Side-chain swaps in an antibody Fv against a bacterial carrier domain-containing protein

The target is a bacterial carrier domain-containing protein, or possibly one domain of it.

Target sequence: MTTNDWTRAQLVECVLESVRQLLAVGADFNPQSDLVAAGLDSLAVTQLMLAIEERTGIWVDESRLTPDNLRSAETLAACVYEQLADG

Starting Fv, numbered sequentially along each chain: VH: EVQLLESGGGLVQPGGSLRLSCAASGFSFRRFDMAWVRQAPGKGLEWVSRISSDGDSTHYADSVKGRFTISRDNSKNTLYLQMNSLRAEDTAVYYCAGGGLYFLSEDGLELLNVFLHWGQGTLVTVSS VL: DIQMTQSPSSLSASVGDRVTITCRASQSISDYLAWYQQKPGKAPKLLIYKASNLLTGVPSRFSGSGSGTEFSLTISGLQPDDFATYYCQQGYSSPWTFGQGTKVEIK

Predicted complex (target, then binder):
Amino acid sequence: MTTNDWTRAQLVECVLESVRQLLAVGADFNPQSDLVAAGLDSLAVTQLMLAIEERTGIWVDESRLTPDNLRSAETLAACVYEQLADG
Amino acid sequence: EVQLLESGGGLVQPGGSLRLSCAASGFSFRRFDMAWVRQAPGKGLEWVSRISSDGDSTHYADSVKGRFTISRDNSKNTLYLQMNSLRAEDTAVYYCAGGGLYFLSEDGLELLNVFLHWGQGTLVTVSS
Amino acid sequence: DIQMTQSPSSLSASVGDRVTITCRASQSISDYLAWYQQKPGKAPKLLIYKASNLLTGVPSRFSGSGSGTEFSLTISGLQPDDFATYYCQQGYSSPWTFGQGTKVEIK
């Protein structure tokens, strides 16, 4: 799959899988689960941006990484999707 | 797994030259500023030089200006330090350091100027 | 260049002690201060960033405080693994200068 072919749903799954590996969260962690409450901190955000780039080829513009966009896998994936659409 | 691997150190006479290399892996090298930091035997850390992520901006400590040149090749994930006109006081372990840390706050993300990743260092000895 | 001055240059303490290392900047650096730990023969590692934020994986007995020109690193309940030299570093203005270091020796 190329970077131009990503759907929103595929990005949600990509981000969720990266979060599960990074934060060591369980199977009941879902796309709406709060990332900060699950342990997302400064190091984890830095590592998550790398993991997203490795899986998708997309480096998320840091200006798009607001607290609202970082709330859940779903909101982050939407942010990545919007970046692809603008680009 | 992030790795920074320095090479090119050794014994050299005063006035000589060496070229240090640092091979990077496990992070997006091209996205971050990189630096050389040195430590003379039994002494503290001294920042030597920094190069911007795109390679267009370089900065040097006064003690090395005009003698050292930092460069990078983003296609090879490699940082370099060309050291000319070496002096006894340049004797040190030279560390490759870099990669940034995004500070997550209620205001969003800010890239901090910290040294998150460090290599093992390579020893440069300047002696007759 | 912004000068960073650490004190003391060295200290000896017993396991379980509370120790505090200070770092003073020659001009305000806001809270753009980091602390590093370096063990003999090893590269430094980042402990604290933005004056008071612990990097993931760093033991909670470490803490940092301060802003402006005065900063401190505190180890509450010193452990044998904490034998090391500690450096502050300002990330406010290039060049990113370091303090001269504080060696912590366990009695």
């Amino acid at each position: 799959m190329t970077t131009n072919d990503w759907t929103r749903a595929q990005l949600v799954e990509c981000v969720l899988e990266s979060v599960r590996q990074l934060l060591a969260v369980g199977a009941d962690f879902n796309p709406q689960s709060d990332l900060v409450a699950a342990g997302l901190d400064s190091l984890a955000v830095t590592q998550l941006m790398l993991a997203i780039e490795e899986r998708t080829g997309i480096w998320v513009d840091e200006s798009r990484l607001t607290p609202d966009n970082l709330r859940s896998a779903e909101t982050l994936a939407a942010c990545v999707y919007e970046q692809l659409a603008d680009g | 797994e992030v790795q920074l691997l320095e090479s090119g150190g050794g014994l050299v006479q005063p006035g000589g030259s060496l070229r240090l290399s640092c091979a990077a892996s496990g992070f997006s090298f091209r996205r971050f500023d990189m630096a050389w930091v040195r430590q003379a035997p039994g002494k503290g850390l001294e920042w030597v030089s920094r190069i911007s992520s795109d390679g267009d901006s370089t900065h040097y400590a006064d003690s090395v200006k005009g003698r050292f040149t930092i460069s990078r090749d983003n296609s090879k994930n490699t940082l370099y330090l060309q050291m000319n006109s070496l002096r006894a006081e340049d004797t040190a372990v030279y560390y490759c350091a870099g990669g940034g840390l995004y500070f997550l706050s209620e205001d969003g993300l800010e890239l901090l100027n910290v040294f998150l990743h460090w290599g093992q260092g390579t020893l440069v000895t300047v002696s007759s | 260049d912004i000068q960073m001055t650490q004190s003391p240059s060295s200290l000896s303490a017993s396991v379980g002690d509370r120790v505090t290392i200070t770092c003073r900047a020659s001009q305000s650096i806001s809270d753009y201060l980091a602390w590093y730990q370096q063990k003999p023969g090893k590269a430094p590692k980042l402990l604290i960033y933005k004056a008071s934020n612990l990097l993931t994986g760093v033991p909670s007995r470490f803490s940092g405080s301060g802003s402006g020109t005065e900063f401190s690193l505190t180890i509450s309940g010193l452990q044998p693994d904490d034998f090391a030299t500690y450096y502050c570093q300002q990330g406010y203005s290039s060049p990113w200068t370091f303090g001269q270091g504080t060696k912590v020796e366990i009695k």

Every structure and binding outcome described here was computed, and none was measured.

1. Heavy-chain F27Y and Y102L together raised predicted affinity over the starting Fv, and this variant became the reference. In CDR-H3, Leu102 kept the tyrosine's backbone hydrogen bond to target Thr46 and its packing against target Thr46, Met49, Trp59 and Glu62, losing only the hydrogen bond to Glu62. That bond therefore seemed dispensable. In CDR-H1, Phe27 had grazed target Leu50, while Tyr27 made no steady contact. The contacts did not explain the gain, and neither swap could be credited alone.

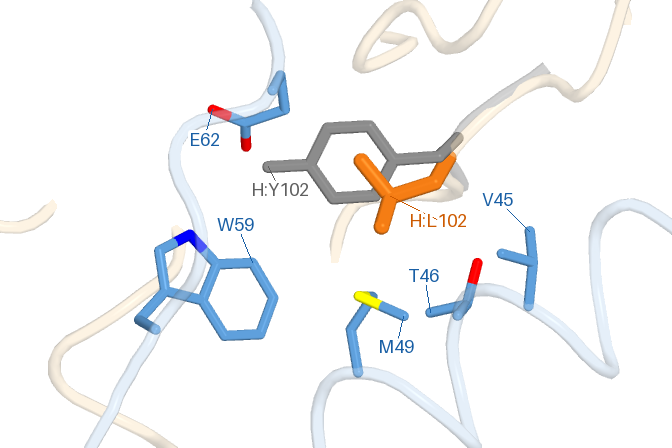
Heavy-chain Y102L is shown with the old side chain in gray, the new one in orange, and target Val45, Thr46, Met49, Trp59 and Glu62 in blue. Each close-up shows one of several predicted models, with close polar atoms joined by dashes; the discussion ignores those that don't recur across predictions.

2. With heavy-chain S28L, F103L and D107N, the modelled interaction became far weaker, and the swaps were dropped. No reliable binding pose emerged. Ser28 in CDR-H1 had hydrogen-bonded to target Glu53, which a leucine side chain cannot do, while Phe103 and Asp107 in CDR-H3 had only brushed target Ser42 and Pro67. Those two may have helped shape the loop, but the cause could not be isolated.

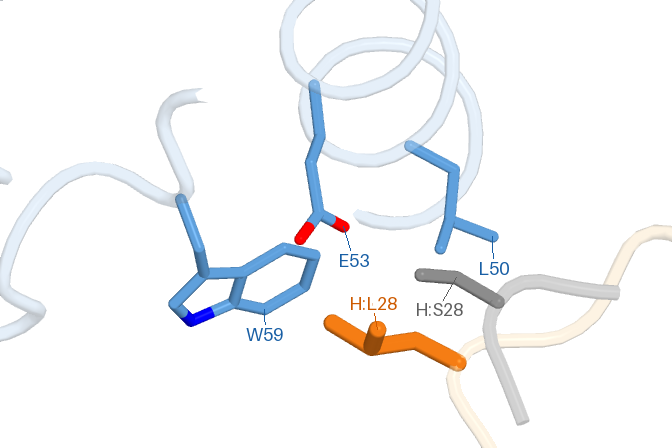
Heavy-chain S28L is shown with target Leu50, Glu53 and Trp59.

3. Heavy-chain L104M gave higher predicted affinity and was carried into the new reference. Leu104 in CDR-H3 had packed against target Leu40 and Asp41. Methionine kept both and also reached target Val45 and Leu70, though the backbone hydrogen bond to target Ser42 now came from heavy-chain Leu102 instead. Heavy-chain Leu109 gained packing and a backbone-to-backbone hydrogen bond with target Glu62. The longer, flexible side chain probably fitted this hydrophobic patch while letting the loop settle.

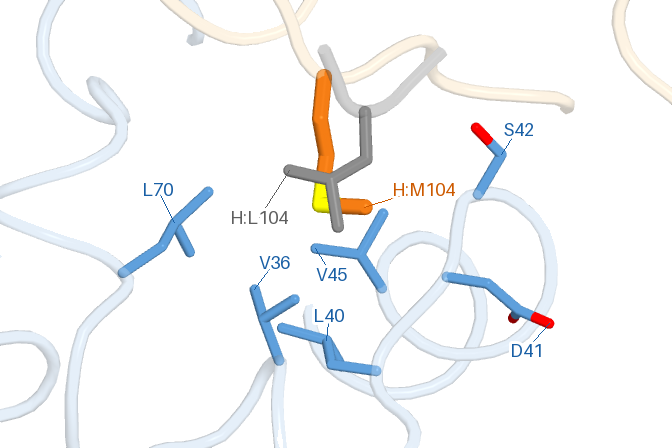
Heavy-chain L104M is shown with target Val36, Leu40, Asp41, Ser42, Val45 and Leu70.

4. Predicted affinity was far lower for heavy-chain R30N, L101S and S105W, so the reference stayed. The complex could not be modelled with confidence. Arg30 in CDR-H1 had formed a salt bridge with target Glu53, which neutral asparagine cannot reproduce. In CDR-H3, Leu101 had packed against target Ser42, and Ser105 had lain lightly against target Pro67. Lost charge, lost packing or the bulk of tryptophan could each have been responsible.

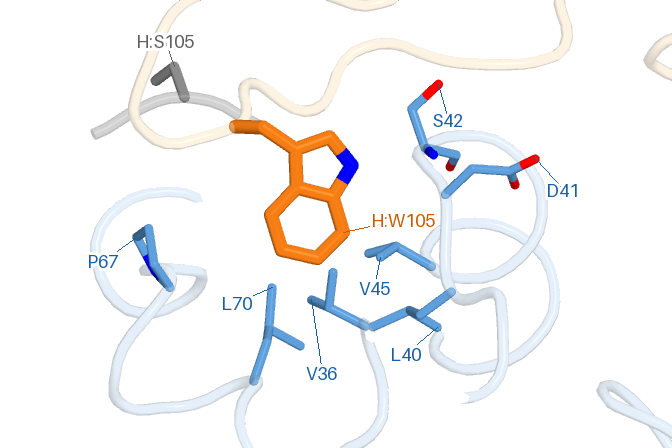
Heavy-chain S105W is shown with target residues including Leu40, Val45, Pro67 and Leu70.

5. Heavy-chain L102F and M104F left predicted affinity about level and were not adopted. Phe102 made the same contacts as the leucine. Phe104 gave up target Asp41 but added packing against target Val36, Ser42 and Pro67, plus a backbone hydrogen bond to Ser42. Meanwhile heavy-chain Leu109 lost its backbone bond to target Glu62 and its contact with target Leu70. Gains at one part of the loop appeared to be offset at another.

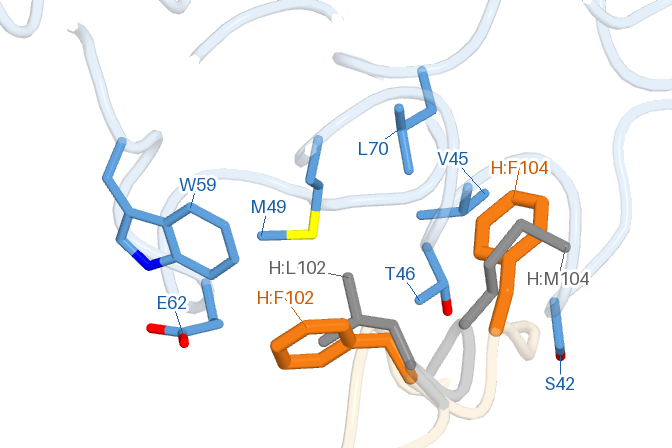
Heavy-chain M104F and L102F are shown with target Ser42, Val45, Thr46, Met49, Trp59, Glu62 and Leu70.

6. Pairing heavy-chain M104F with light-chain D31S made the modelled interaction weaker, and the reference was kept. Position 31 in CDR-L1 had no steady target contact with either side chain. Phe104 again reached target Val36 and Ser42 and bonded to Ser42 through its backbone. However, heavy-chain Leu102 lost its own bond to Ser42, and heavy-chain Leu109 lost its bond to target Glu62. The rigid ring may have shifted its neighbours in the loop.

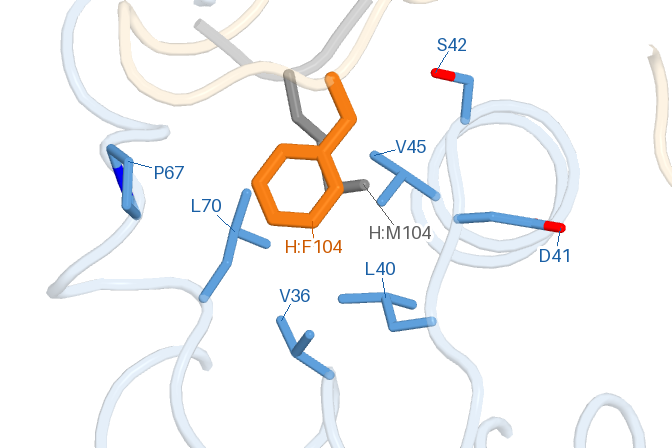
Heavy-chain M104F is shown with target Val36, Leu40, Asp41, Ser42, Val45, Pro67 and Leu70.

7. A variant with heavy-chain F32G and E106F and light-chain S30R had far lower predicted affinity and was discarded. Phe32 in CDR-H1 had packed against target Leu50 and Trp59, and glycine lost both. Heavy-chain Tyr27 and Arg31 picked up contact with Leu50, but heavy-chain Leu109 let go of target Glu62. Position 106 only skimmed target Pro67, and light-chain position 30 stayed clear of the target. Removing the aromatic ring was the likeliest cause, although it was not tested alone.

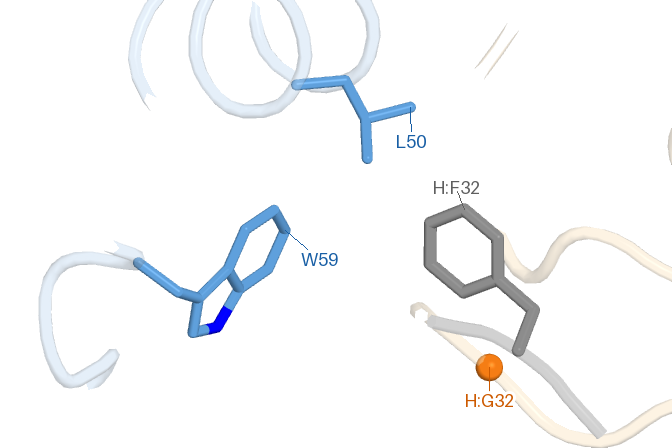
Heavy-chain F32G is shown with target Leu50 and Trp59.

8. Heavy-chain M104F by itself lowered predicted affinity, so methionine remained in the reference. The ring kept all of methionine's partners and added target Val36 and Ser42, yet heavy-chain Leu109 lost both its packing and its backbone bond with target Glu62. Wider contact at one residue evidently did not make up for changes elsewhere. The comparison also suggested that light-chain D31S had mattered little in variant 6, and that L102F had compensated for M104F in variant 5.

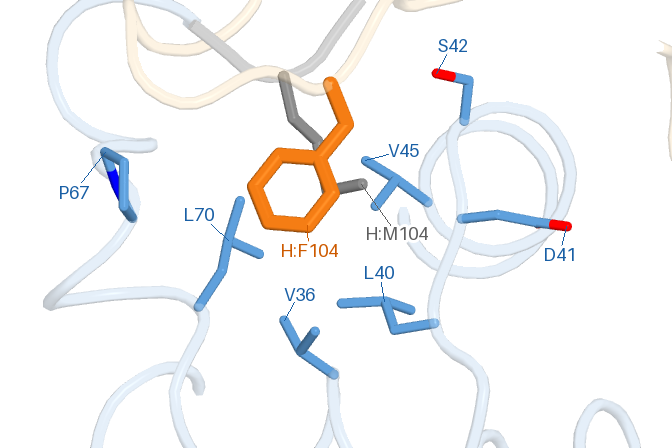
Heavy-chain M104F is shown with target Val36, Leu40, Asp41, Ser42, Val45, Pro67 and Leu70.

9. The modelled interaction was much weaker after heavy-chain L102S and L109F, and neither was retained. No dependable pose was found. Leu102 had covered target Thr46, Met49, Trp59 and Glu62, while Leu109, further along CDR-H3, had rested on target Val45, Glu62, Leu65 and Leu70. Serine may have been too small and polar for the first patch, or phenylalanine too bulky for the second.

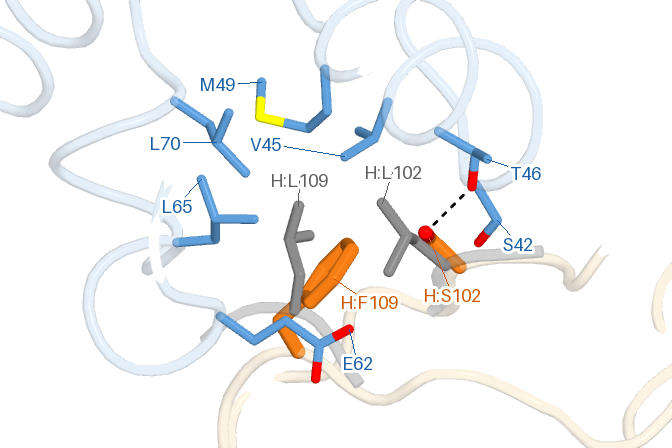
Heavy-chain L102S and L109F are shown with target Ser42, Val45, Thr46, Met49, Glu62, Leu65 and Leu70.

10. Heavy-chain L109I made little difference to predicted affinity, and the reference kept leucine. Isoleucine still packed against target Glu62, Leu65 and Leu70, but lost target Val45 and the backbone bond to Glu62. Heavy-chain Leu102 took up contact with Val45, and heavy-chain Ser28 gained a hydrogen bond to target Glu53. An aliphatic side chain of the same size seemed to be tolerated here.

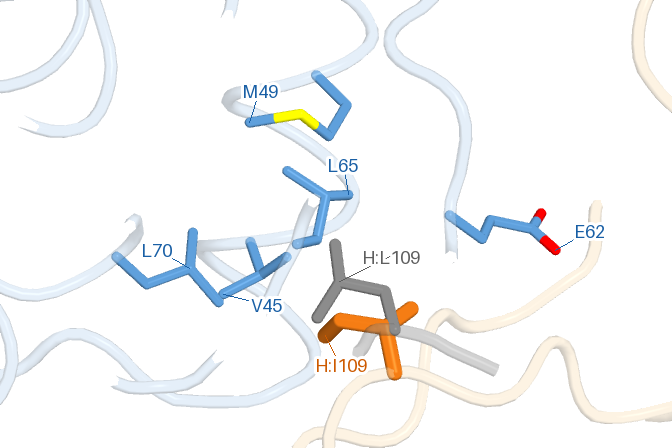
Heavy-chain L109I is shown with target Val45, Met49, Glu62, Leu65 and Leu70.

11. Predicted affinity fell sharply with heavy-chain L116Y, which was set aside. Leu116, near the end of CDR-H3, had made only glancing contact with target Leu43, whereas tyrosine packed against it. No other contact changed, so the contacts did not explain the drop. The larger, more polar side chain may have fitted poorly at the base of the loop.

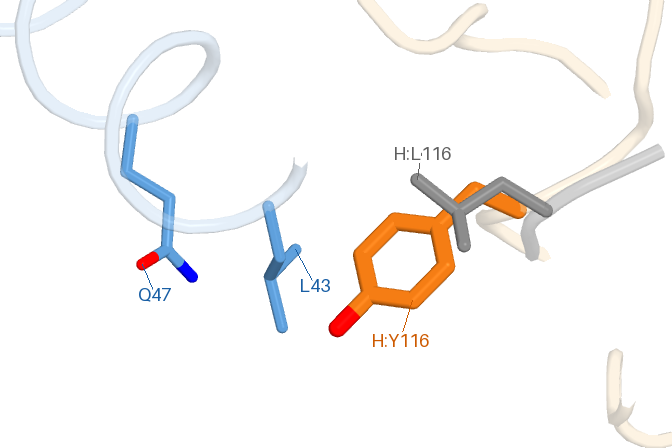
Heavy-chain L116Y is shown with target Leu43 and Gln47.

12. Heavy-chain S28T, R31Q and L102R greatly weakened the modelled interaction, leaving the reference unchanged. This variant yielded no trustworthy pose. Ser28 had lain against target Leu50, and Arg31 in CDR-H1 had formed a salt bridge with target Glu53 while packing on target Trp59. Glutamine removed that charge, and Arg102 brought a charge to the largely nonpolar patch around target Met49. Either could have been costly.

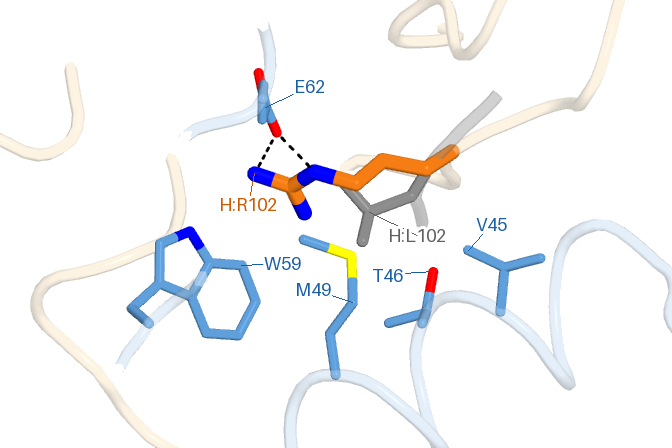
Heavy-chain L102R is shown with target Val45, Thr46, Met49, Trp59 and Glu62.

13. With heavy-chain S28F, L102F and M104F, predicted affinity was higher, and the variant became the reference. Phe28 packed against target Leu50, as serine had, and heavy-chain Tyr27 now touched target Glu54. Phe102 kept the leucine's packing, while Phe104 added target Val36, Ser42 and Pro67 and took over the backbone bond to Ser42. Heavy-chain Leu109 again lost its bond to target Glu62. Since this variant differed from variant 5 only by S28F, that swap appeared to supply the gain in this setting, perhaps because a ring covered Leu50 more fully.

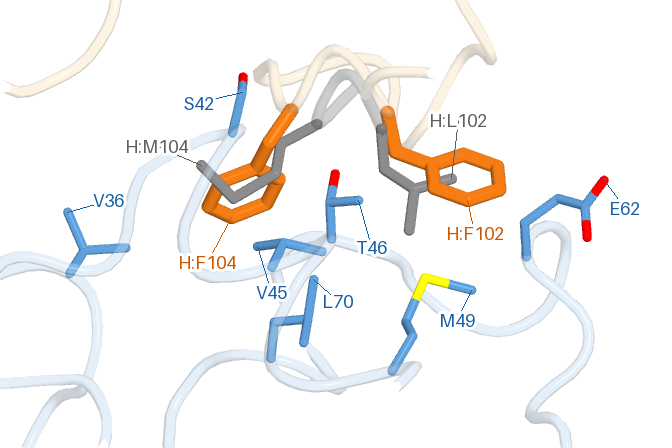
Heavy-chain M104F and L102F are shown with target Val36, Ser42, Val45, Thr46, Met49, Glu62 and Leu70.

14. Heavy-chain F102R and E106F, combined with light-chain Y32R, gave far lower predicted affinity and were not carried forward. Arg102 formed a salt bridge with target Glu62 and still touched target Trp59, but lost target Met49 and both the packing and the backbone bond at target Thr46. Heavy-chain Phe28 and Phe32 also came off target Leu50. Position 106 still only brushed target Pro67, and position 32 in CDR-L1 made no steady contact. The salt bridge was probably a poor trade for the packing, though the other swaps may have contributed.

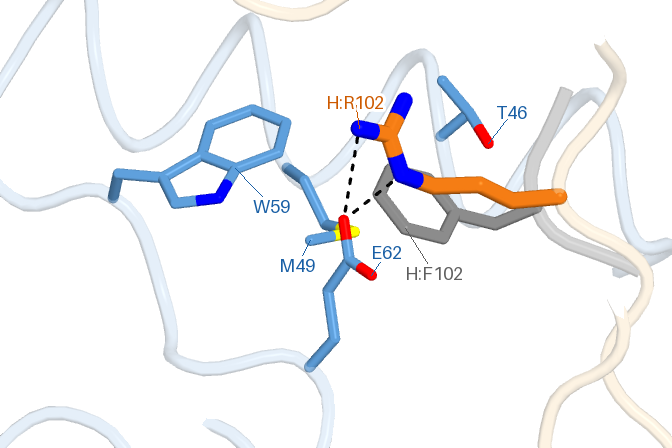
Heavy-chain F102R is shown with target Thr46, Met49, Trp59 and Glu62.

15. Under heavy-chain L109H the modelled interaction became much weaker, and the reference stood. Leucine had packed against target Val45, Met49, Glu62 and Leu65, but histidine touched only target Glu62 and Ser63. Light-chain Thr56 also lost its packing on target Leu43. The polar ring seemed unable to occupy the hydrophobic site that had accepted both leucine and isoleucine.

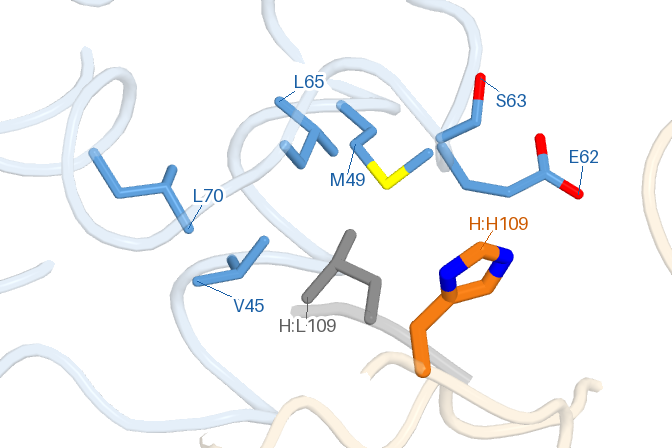
Heavy-chain L109H is shown with target Val45, Met49, Glu62, Ser63, Leu65 and Leu70.

Variant 13 was the best design overall, with a confidently modelled interface and far higher predicted affinity than the starting Fv. Its net swaps were heavy-chain F27Y, S28F, Y102F and L104F.

Final sequence: VH: EVQLLESGGGLVQPGGSLRLSCAASGYFFRRFDMAWVRQAPGKGLEWVSRISSDGDSTHYADSVKGRFTISRDNSKNTLYLQMNSLRAEDTAVYYCAGGGLFFFSEDGLELLNVFLHWGQGTLVTVSS VL: DIQMTQSPSSLSASVGDRVTITCRASQSISDYLAWYQQKPGKAPKLLIYKASNLLTGVPSRFSGSGSGTEFSLTISGLQPDDFATYYCQQGYSSPWTFGQGTKVEIK

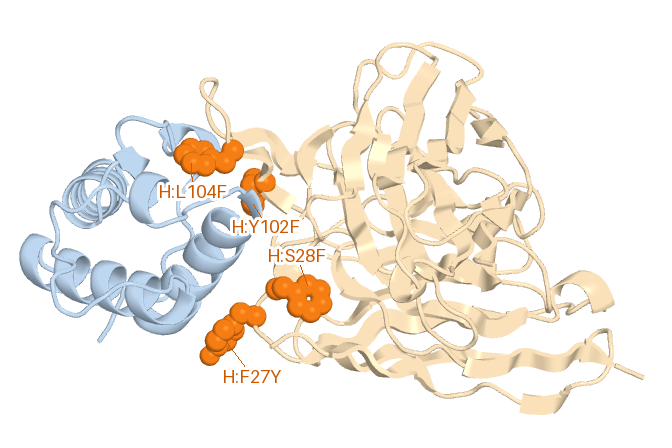
The whole final complex is shown with the target in pale blue, the binder in pale orange, and the side chains that differ from the start as orange spheres.

Against this target, the predictions favored hydrophobic side chains at three positions in CDR-H3. Heavy-chain position 102 did well with leucine or phenylalanine over target Thr46, Met49 and Trp59, keeping a backbone hydrogen bond to Thr46. Heavy-chain position 104, against target Leu40, Val45 and Leu70, suited methionine, while phenylalanine paid off only alongside Phe102 and Phe28. Heavy-chain position 109 suited leucine or isoleucine beside target Leu65.

In CDR-H1, the predictions favored heavy-chain Phe28 and Phe32 on target Leu50, with Arg30 and Arg31 paired with target Glu53, although the case for Arg30, Arg31 and Phe32 rested on combined swaps. Heavy-chain Leu101 and Leu116 and light-chain Tyr49, Leu55 and Thr56 completed the modelled interface around target Asp41, Ser42 and Leu43.

The predictions argued most directly against heavy-chain His109 and Tyr116. Variants with serine or arginine at heavy-chain position 102, phenylalanine at 109, glycine at 32 or a neutralized CDR-H1 arginine also fared badly, always in company with other swaps. Overall, the models favored well-fitted nonpolar side chains that left their neighbours' packing intact, and an added contact was no guarantee of higher predicted affinity.